# Side-chain changes in a minibinder against a beta-class carbonic anhydrase

Target, a Prevotellaceae beta-class carbonic anhydrase (possibly one domain): MIDEMMRYNRGFVERREYEQFVTSKYPDKRIAIVTCMDTRLIELLPAALGIRNGDVKIIKNAGATITNPFDSTMRSLLVAVYELGVNEVMIIGHTGCGVQGMDASEMLELMRKRGIPDDHISLMRHCGIDLDSWLHGF

Starting binder, 72 residues: QRLRLRVRRLNPMLFVVRQSPEDLNFQMSNGLGLNQSYDDDGVIYVYVYDGDDVHVYPYDGDDDEVVYDYDQ

The site centers on a largely hydrophobic target strand, Glu88 to His94, with nearby helices and loops. The binder's second strand pairs with it through backbone hydrogen bonds. Its helix lies against target Met74, Leu77, Leu78, Val81 and Tyr82, and its third strand runs past target Thr65, Ile66 and Gln100.

All structures and binding outcomes here are computed, and none has been tested experimentally. Each step is compared with the parent sequence, the best design up to that point.

## Step 1: P12T and V16I

P12T with V16I is predicted to be strongly deleterious. In the parent, loop residue Pro12 grazes target Thr95, and strand residue Val16 rests against target Met90 and Ile92. The variant has no reliable pose, so neither change can be singled out.

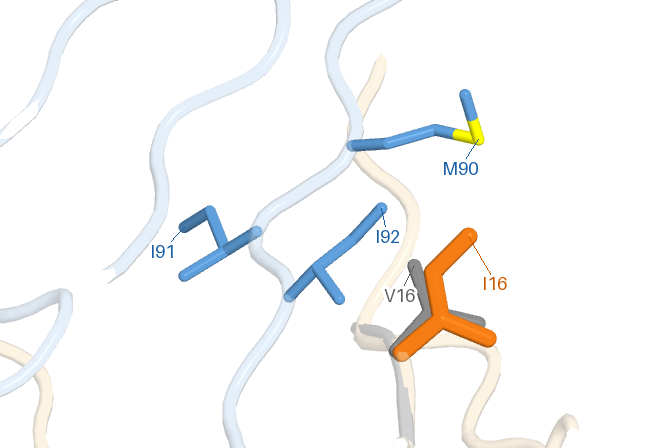
V16I beside target Met90, Ile91 and Ile92, with the old side chain gray, the new one orange and target residues blue. Only one of the repeated predictions is pictured each time, with dashes for its possible hydrogen bonds; the text counts only contacts that most of the models share.

## Step 2: L34A

L34A is disfavored by the calculation. This third-strand position keeps its backbone hydrogen bond to target Ile66, although binder Ser37 loses contact with target Gln100. Leucine may supply useful bulk, but the contacts give no clear explanation.

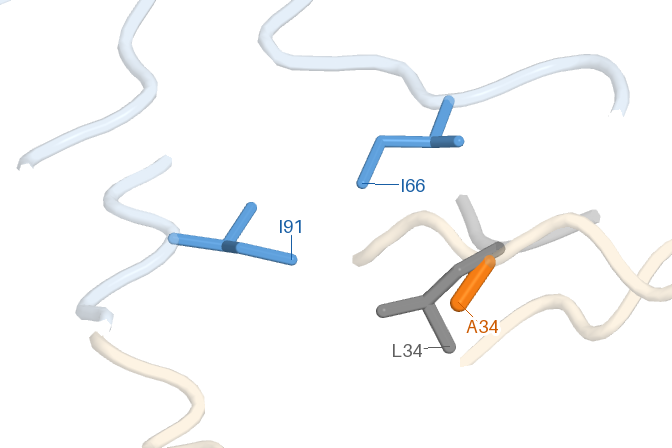
L34A with target Ile66 and Ile91.

## Step 3: F15H and V16T

Predicted binding is much weaker with F15H and V16T. The original second-strand side chains cover target Gly93 and His94 (Phe15) and Met90 and Ile92 (Val16). Both replacements are more polar, which probably suits this surface poorly, and no dependable complex emerges.

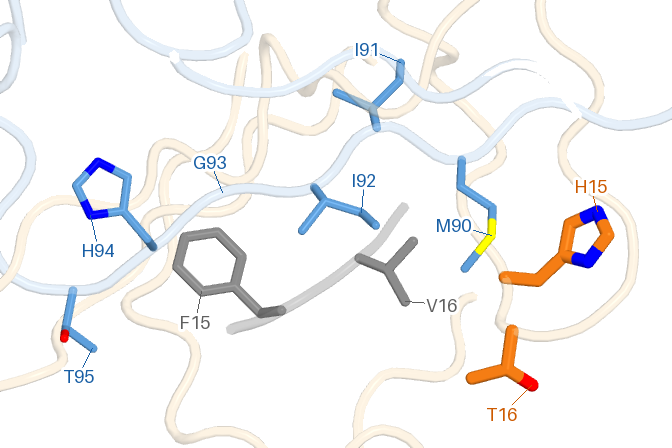
F15H and V16T, overlaid on the parent's pose, with target Met90 through Thr95.

## Step 4: Q19L and Q36M

Q19L with Q36M is computed to be favorable. Binder Leu19 retains glutamine's backbone bond to target Val89 and its contact with Ile91. In the third strand, Met36 trades a hydrogen bond to the target Ala64 backbone for packing against Ile91 and Ile92. Both plausibly match this nonpolar strand better, and the variant becomes the parent sequence.

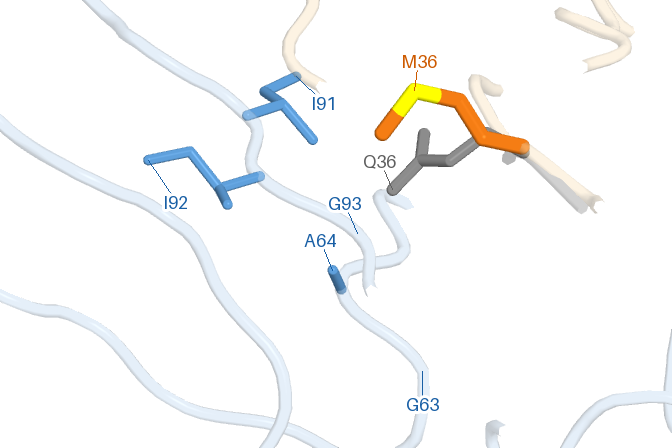
Q36M with target Gly63, Ala64, Ile91, Ile92 and Gly93.

## Step 5: N35S and M36Q

The N35S and M36Q variant is expected to be a weaker binder. Ser35 still touches target Thr65 and Phe138 but lacks asparagine's hydrogen bond to Thr65. The restored Gln36 bonds to the target Ile91 backbone, giving up methionine's hydrophobic packing, a plausible source of the loss.

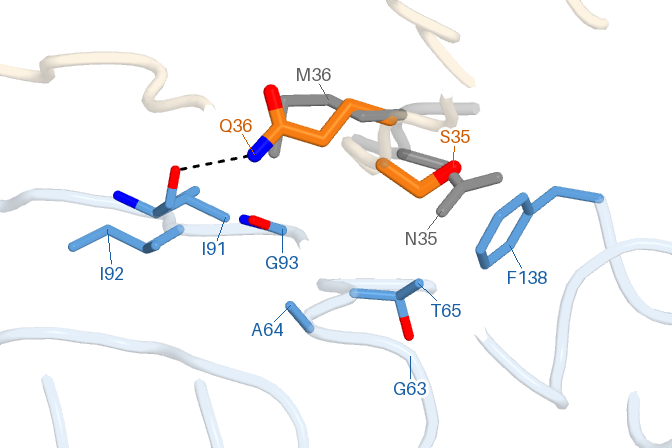
N35S and M36Q with target Thr65, Ile91, Ile92 and Phe138.

## Step 6: N11Y and N35D

The calculation strongly disfavors N11Y with N35D. First-strand Asn11 only brushes target Ala48, and tyrosine finds no stable partner. Binder Asp35 loses the hydrogen bond to target Thr65 and sets a charge beside Phe138, which may be costly.

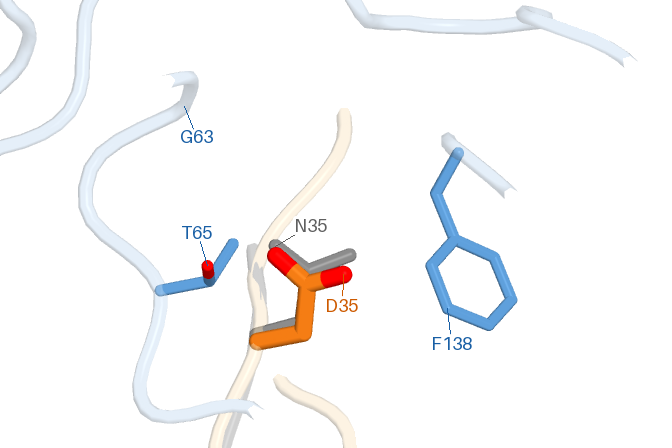
N35D with target Gly63, Thr65 and Phe138.

## Step 7: L14K and N35L

L14K with N35L is computed to be highly unfavorable. In the parent's second strand, Leu14 nestles against target Leu44, Ile92 and His94, an unpromising place for a charge. The side chain of Leu35 cannot hydrogen-bond to target Thr65. The model settles on no trustworthy binding mode.

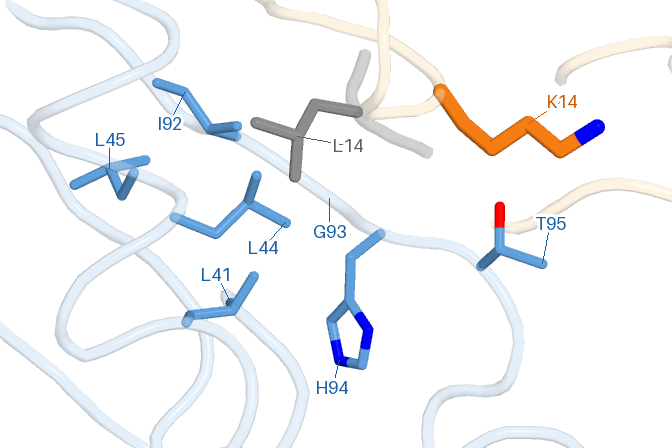
L14K with target Leu44, Ile92, His94 and their neighbors.

## Step 8: L19V and L24I

Combining L19V and L24I makes predicted binding far weaker. Val19 preserves the contacts with target Val89 and Ile91. In the binder helix, however, Leu24 sits against target Leu77 and Val89, whereas Ile24 only skims these and nearby residues. Branching next to the backbone may spoil the fit.

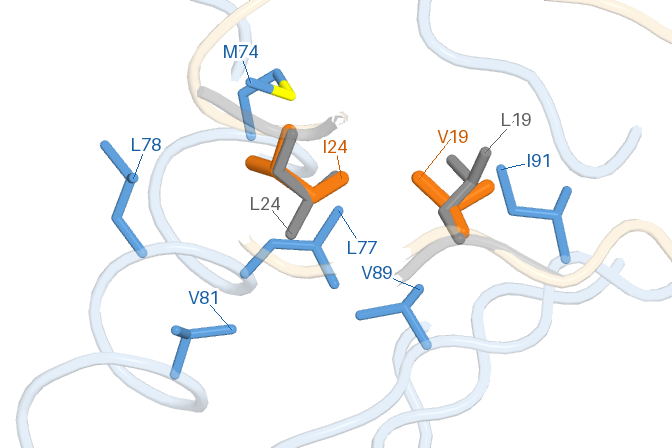
L19V and L24I with target Met74, Leu77, Val89 and Ile91.

## Step 9: L19F and N35I

L19F with N35I is predicted to be markedly deleterious. Phe19 adds packing against target Val89 while binder Leu24 loses it, suggesting that the ring crowds its neighbor. Ile35 stays against target Thr65 and Phe138 without the hydrogen bond. Either change could be responsible.

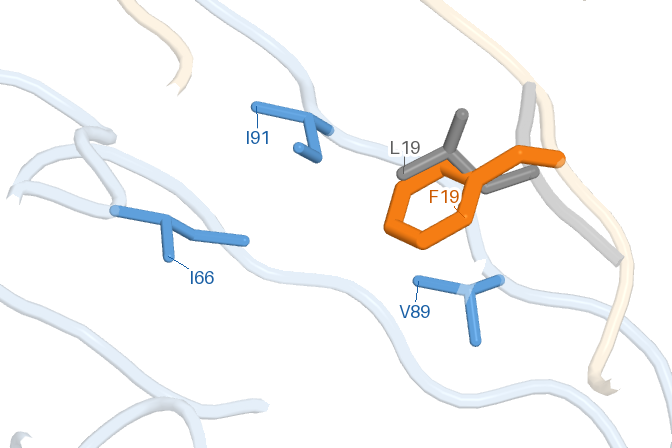
L19F with target Ile66, Val89 and Ile91.

## Step 10: L14K and L24I

A much weaker binder is expected from L14K with L24I. Lys14 abandons target Leu44, Ile92 and His94 for Thr95, and binder Met13 loses its backbone bond to Thr95. Ile24 shifts from target Leu77 to Met74. The lysine appears to turn away from the hydrophobic patch.

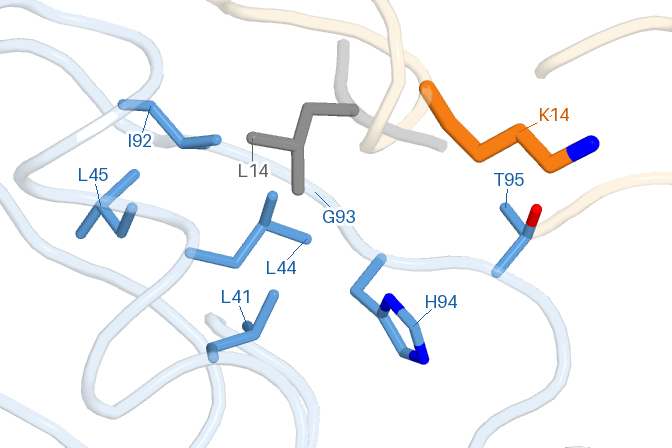
L14K with target Leu44, Ile92, His94 and Thr95.

## Step 11: L10I and L14V

L10I with L14V is heavily disfavored by the calculation. Both original leucines, on the binder's first and second strands, contact target Ile92. The replacements remain hydrophobic, yet the pose becomes uncertain, suggesting that reach and shape also matter.

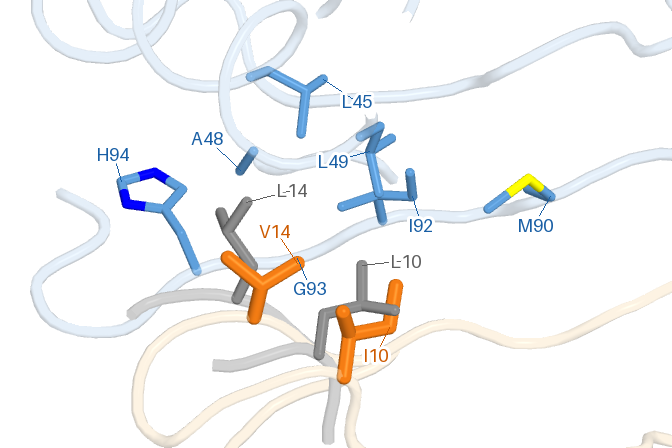
L10I and L14V with target Leu45, Leu49, Ile92 and His94.

## Step 12: L24N

L24N alone is computed to be very unfavorable. Binder Leu24 fits against target Leu77 and Val89, whose side chains offer an amide no hydrogen-bonding partner. No credible pose is found, consistent with a need for nonpolar packing here.

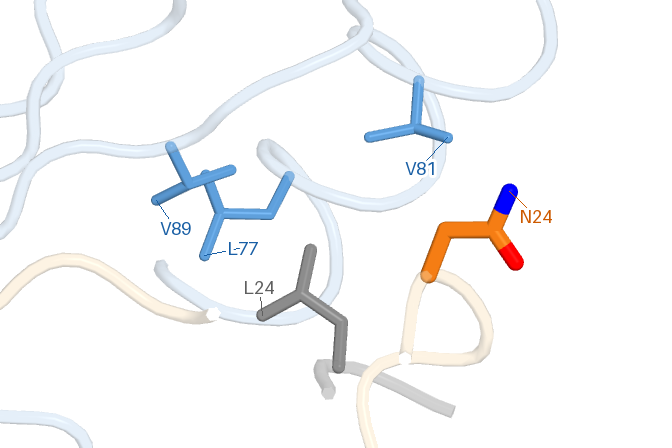
L24N, overlaid on the parent's pose, with target Leu77, Val81 and Val89.

## Step 13: V17E and L34T

Predicted binding is weaker with V17E and L34T. Both strand positions keep their backbone bonds, to target Ile91 and Ile66 respectively, but Thr34 lacks leucine's side-chain contact with Ile91. As with alanine, lost bulk may matter, although the new charge at binder position 17 could contribute.

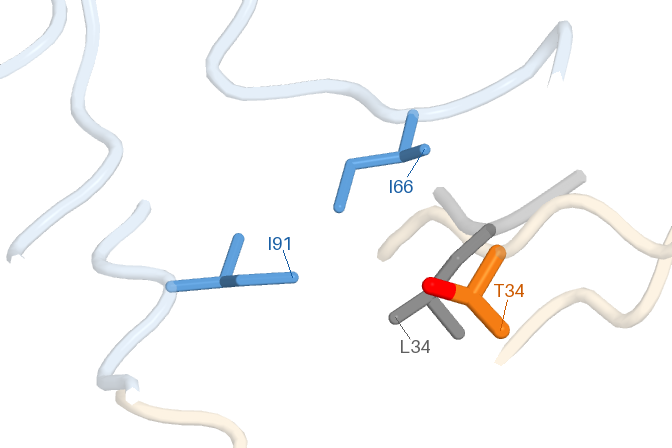
L34T with target Ile66 and Ile91.

## Step 14: N35S and Y38E

N35S with Y38E is predicted to be beneficial. Ser35 keeps only a packing contact with target Thr65. In the same strand, Glu38 replaces tyrosine's packing on target Thr95 with a hydrogen bond, and binder Pro12 gains a backbone bond to that threonine. These polar links may explain the gain, though Y38E is not tested alone. Both changes enter the parent sequence.

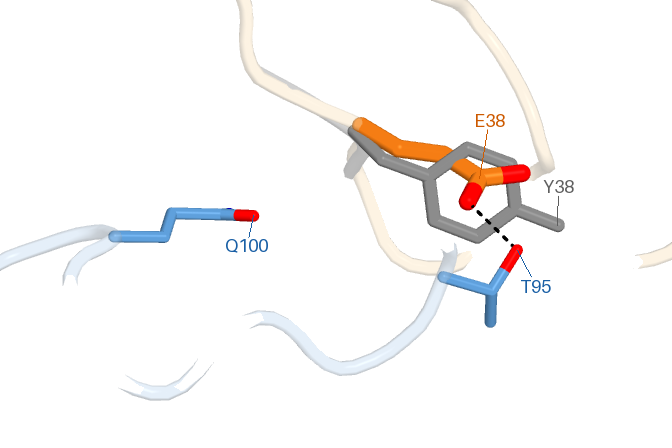
Y38E with target Thr95 and Gln100.

## Step 15: V16M and E38P

The calculation disfavors V16M with E38P. Met16 meets target Met90 and Ile92 just as valine does. Pro38 keeps a backbone bond to target Gln100, but the bonds from binder positions 38 and 12 to Thr95 both disappear, which may account for the decline.

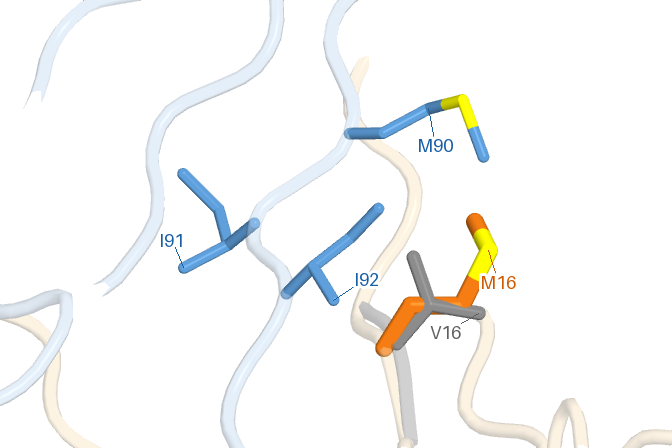
V16M with target Met90, Ile91 and Ile92.

## Step 16: P12T and L14N

The P12T and L14N variant is expected to bind far more weakly. Thr12 preserves the backbone bond to target Thr95. Asn14 still touches target Ile92 and bonds to the Gly93 backbone, but leaves Leu44 and His94. The new bond seemingly cannot replace leucine's packing.

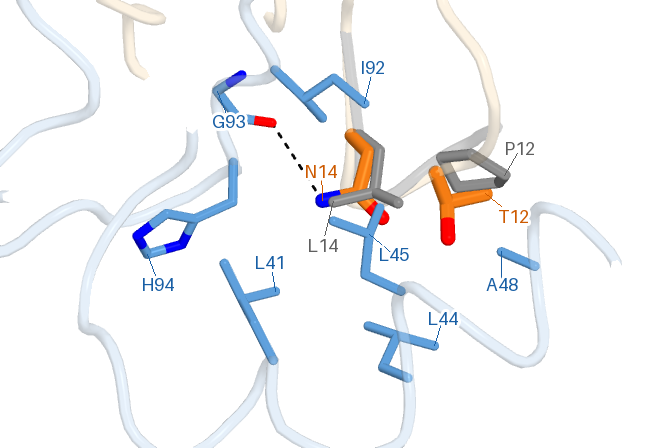
P12T and L14N with target Leu44, Ile92, Gly93 and His94.

## Step 17: F15L

F15L is predicted to be severely deleterious. Leucine keeps the backbone bond to target Gly93 but loses the ring's packing over Gly93 and His94. Binder Pro12 and Glu38 also lose their bonds to target Thr95, so the phenylalanine may brace this end of the interface.

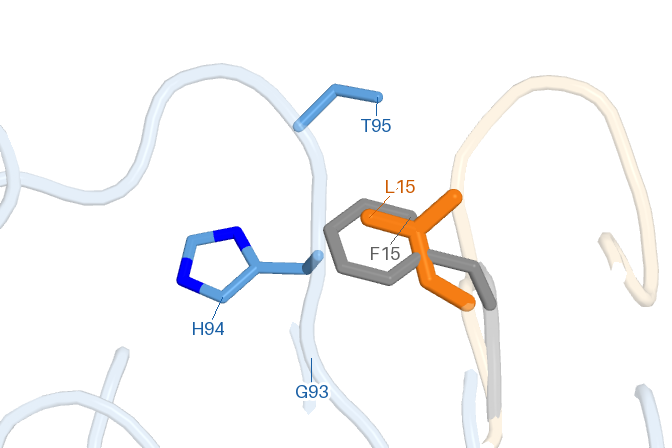
F15L with target Gly93, His94 and Thr95.

## Step 18: N25I

N25I is favored by the calculation. This helix position exchanges a hydrogen bond to target Tyr82 for packing against it, and binder Met28 moves from target Pro69 to Phe70 and Met74. Covering the aromatic residue is probably worth more than the polar bond. The change is retained.

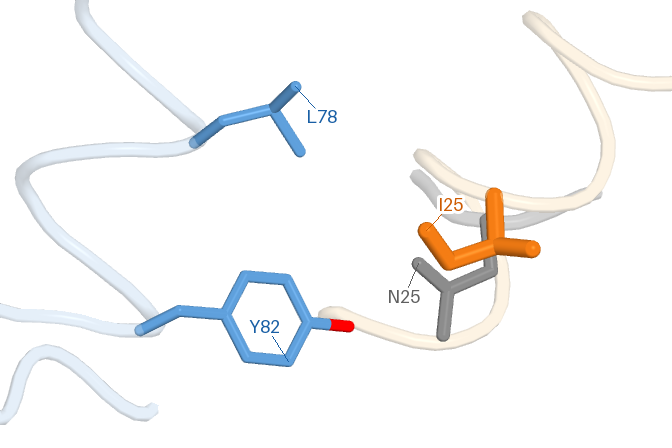
N25I with target Leu78 and Tyr82.

## Resulting design

The best design carries Q19L, N25I, N35S, Q36M and Y38E. Its modelled interface is confident, and its predicted binding is much stronger than that of the starting binder.

Final sequence: QRLRLRVRRLNPMLFVVRLSPEDLIFQMSNGLGLSMSEDDDGVIYVYVYDGDDVHVYPYDGDDDEVVYDYDQ

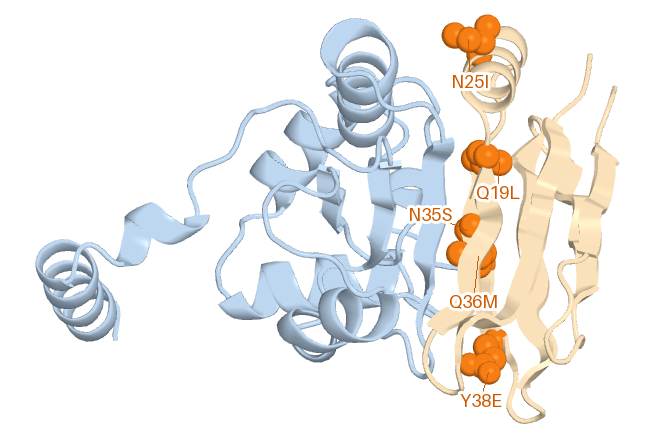
The final complex, with the target pale blue, the binder pale orange and side chains that differ from the start as orange spheres.

## What the predictions favor

The predictions favor a binder strand paired with target Val89, Ile91 and Gly93 and carrying well-fitted hydrophobic side chains: Leu14, Phe15, Val16 and Leu19. Binder Leu34 and Met36 add nonpolar bulk from the third strand. In the helix, the preferred residues are Leu24 against target Leu77 and Ile25 against target Tyr82.

Polar groups suit the margins, where binder Arg18 forms a salt bridge with target Glu88, Glu38 bonds to target Thr95, and the small Ser35 is accommodated beside target Thr65.

The calculations argue against polar or charged residues at binder positions 14 and 24, losing the phenylalanine at 15, and shortening Leu34. Even conservative hydrophobic swaps at 14, 16, 19 and 24 occur only in disfavored variants. The evidence is firmest for positions 15, 24, 25 and 34, where single changes isolate the effect.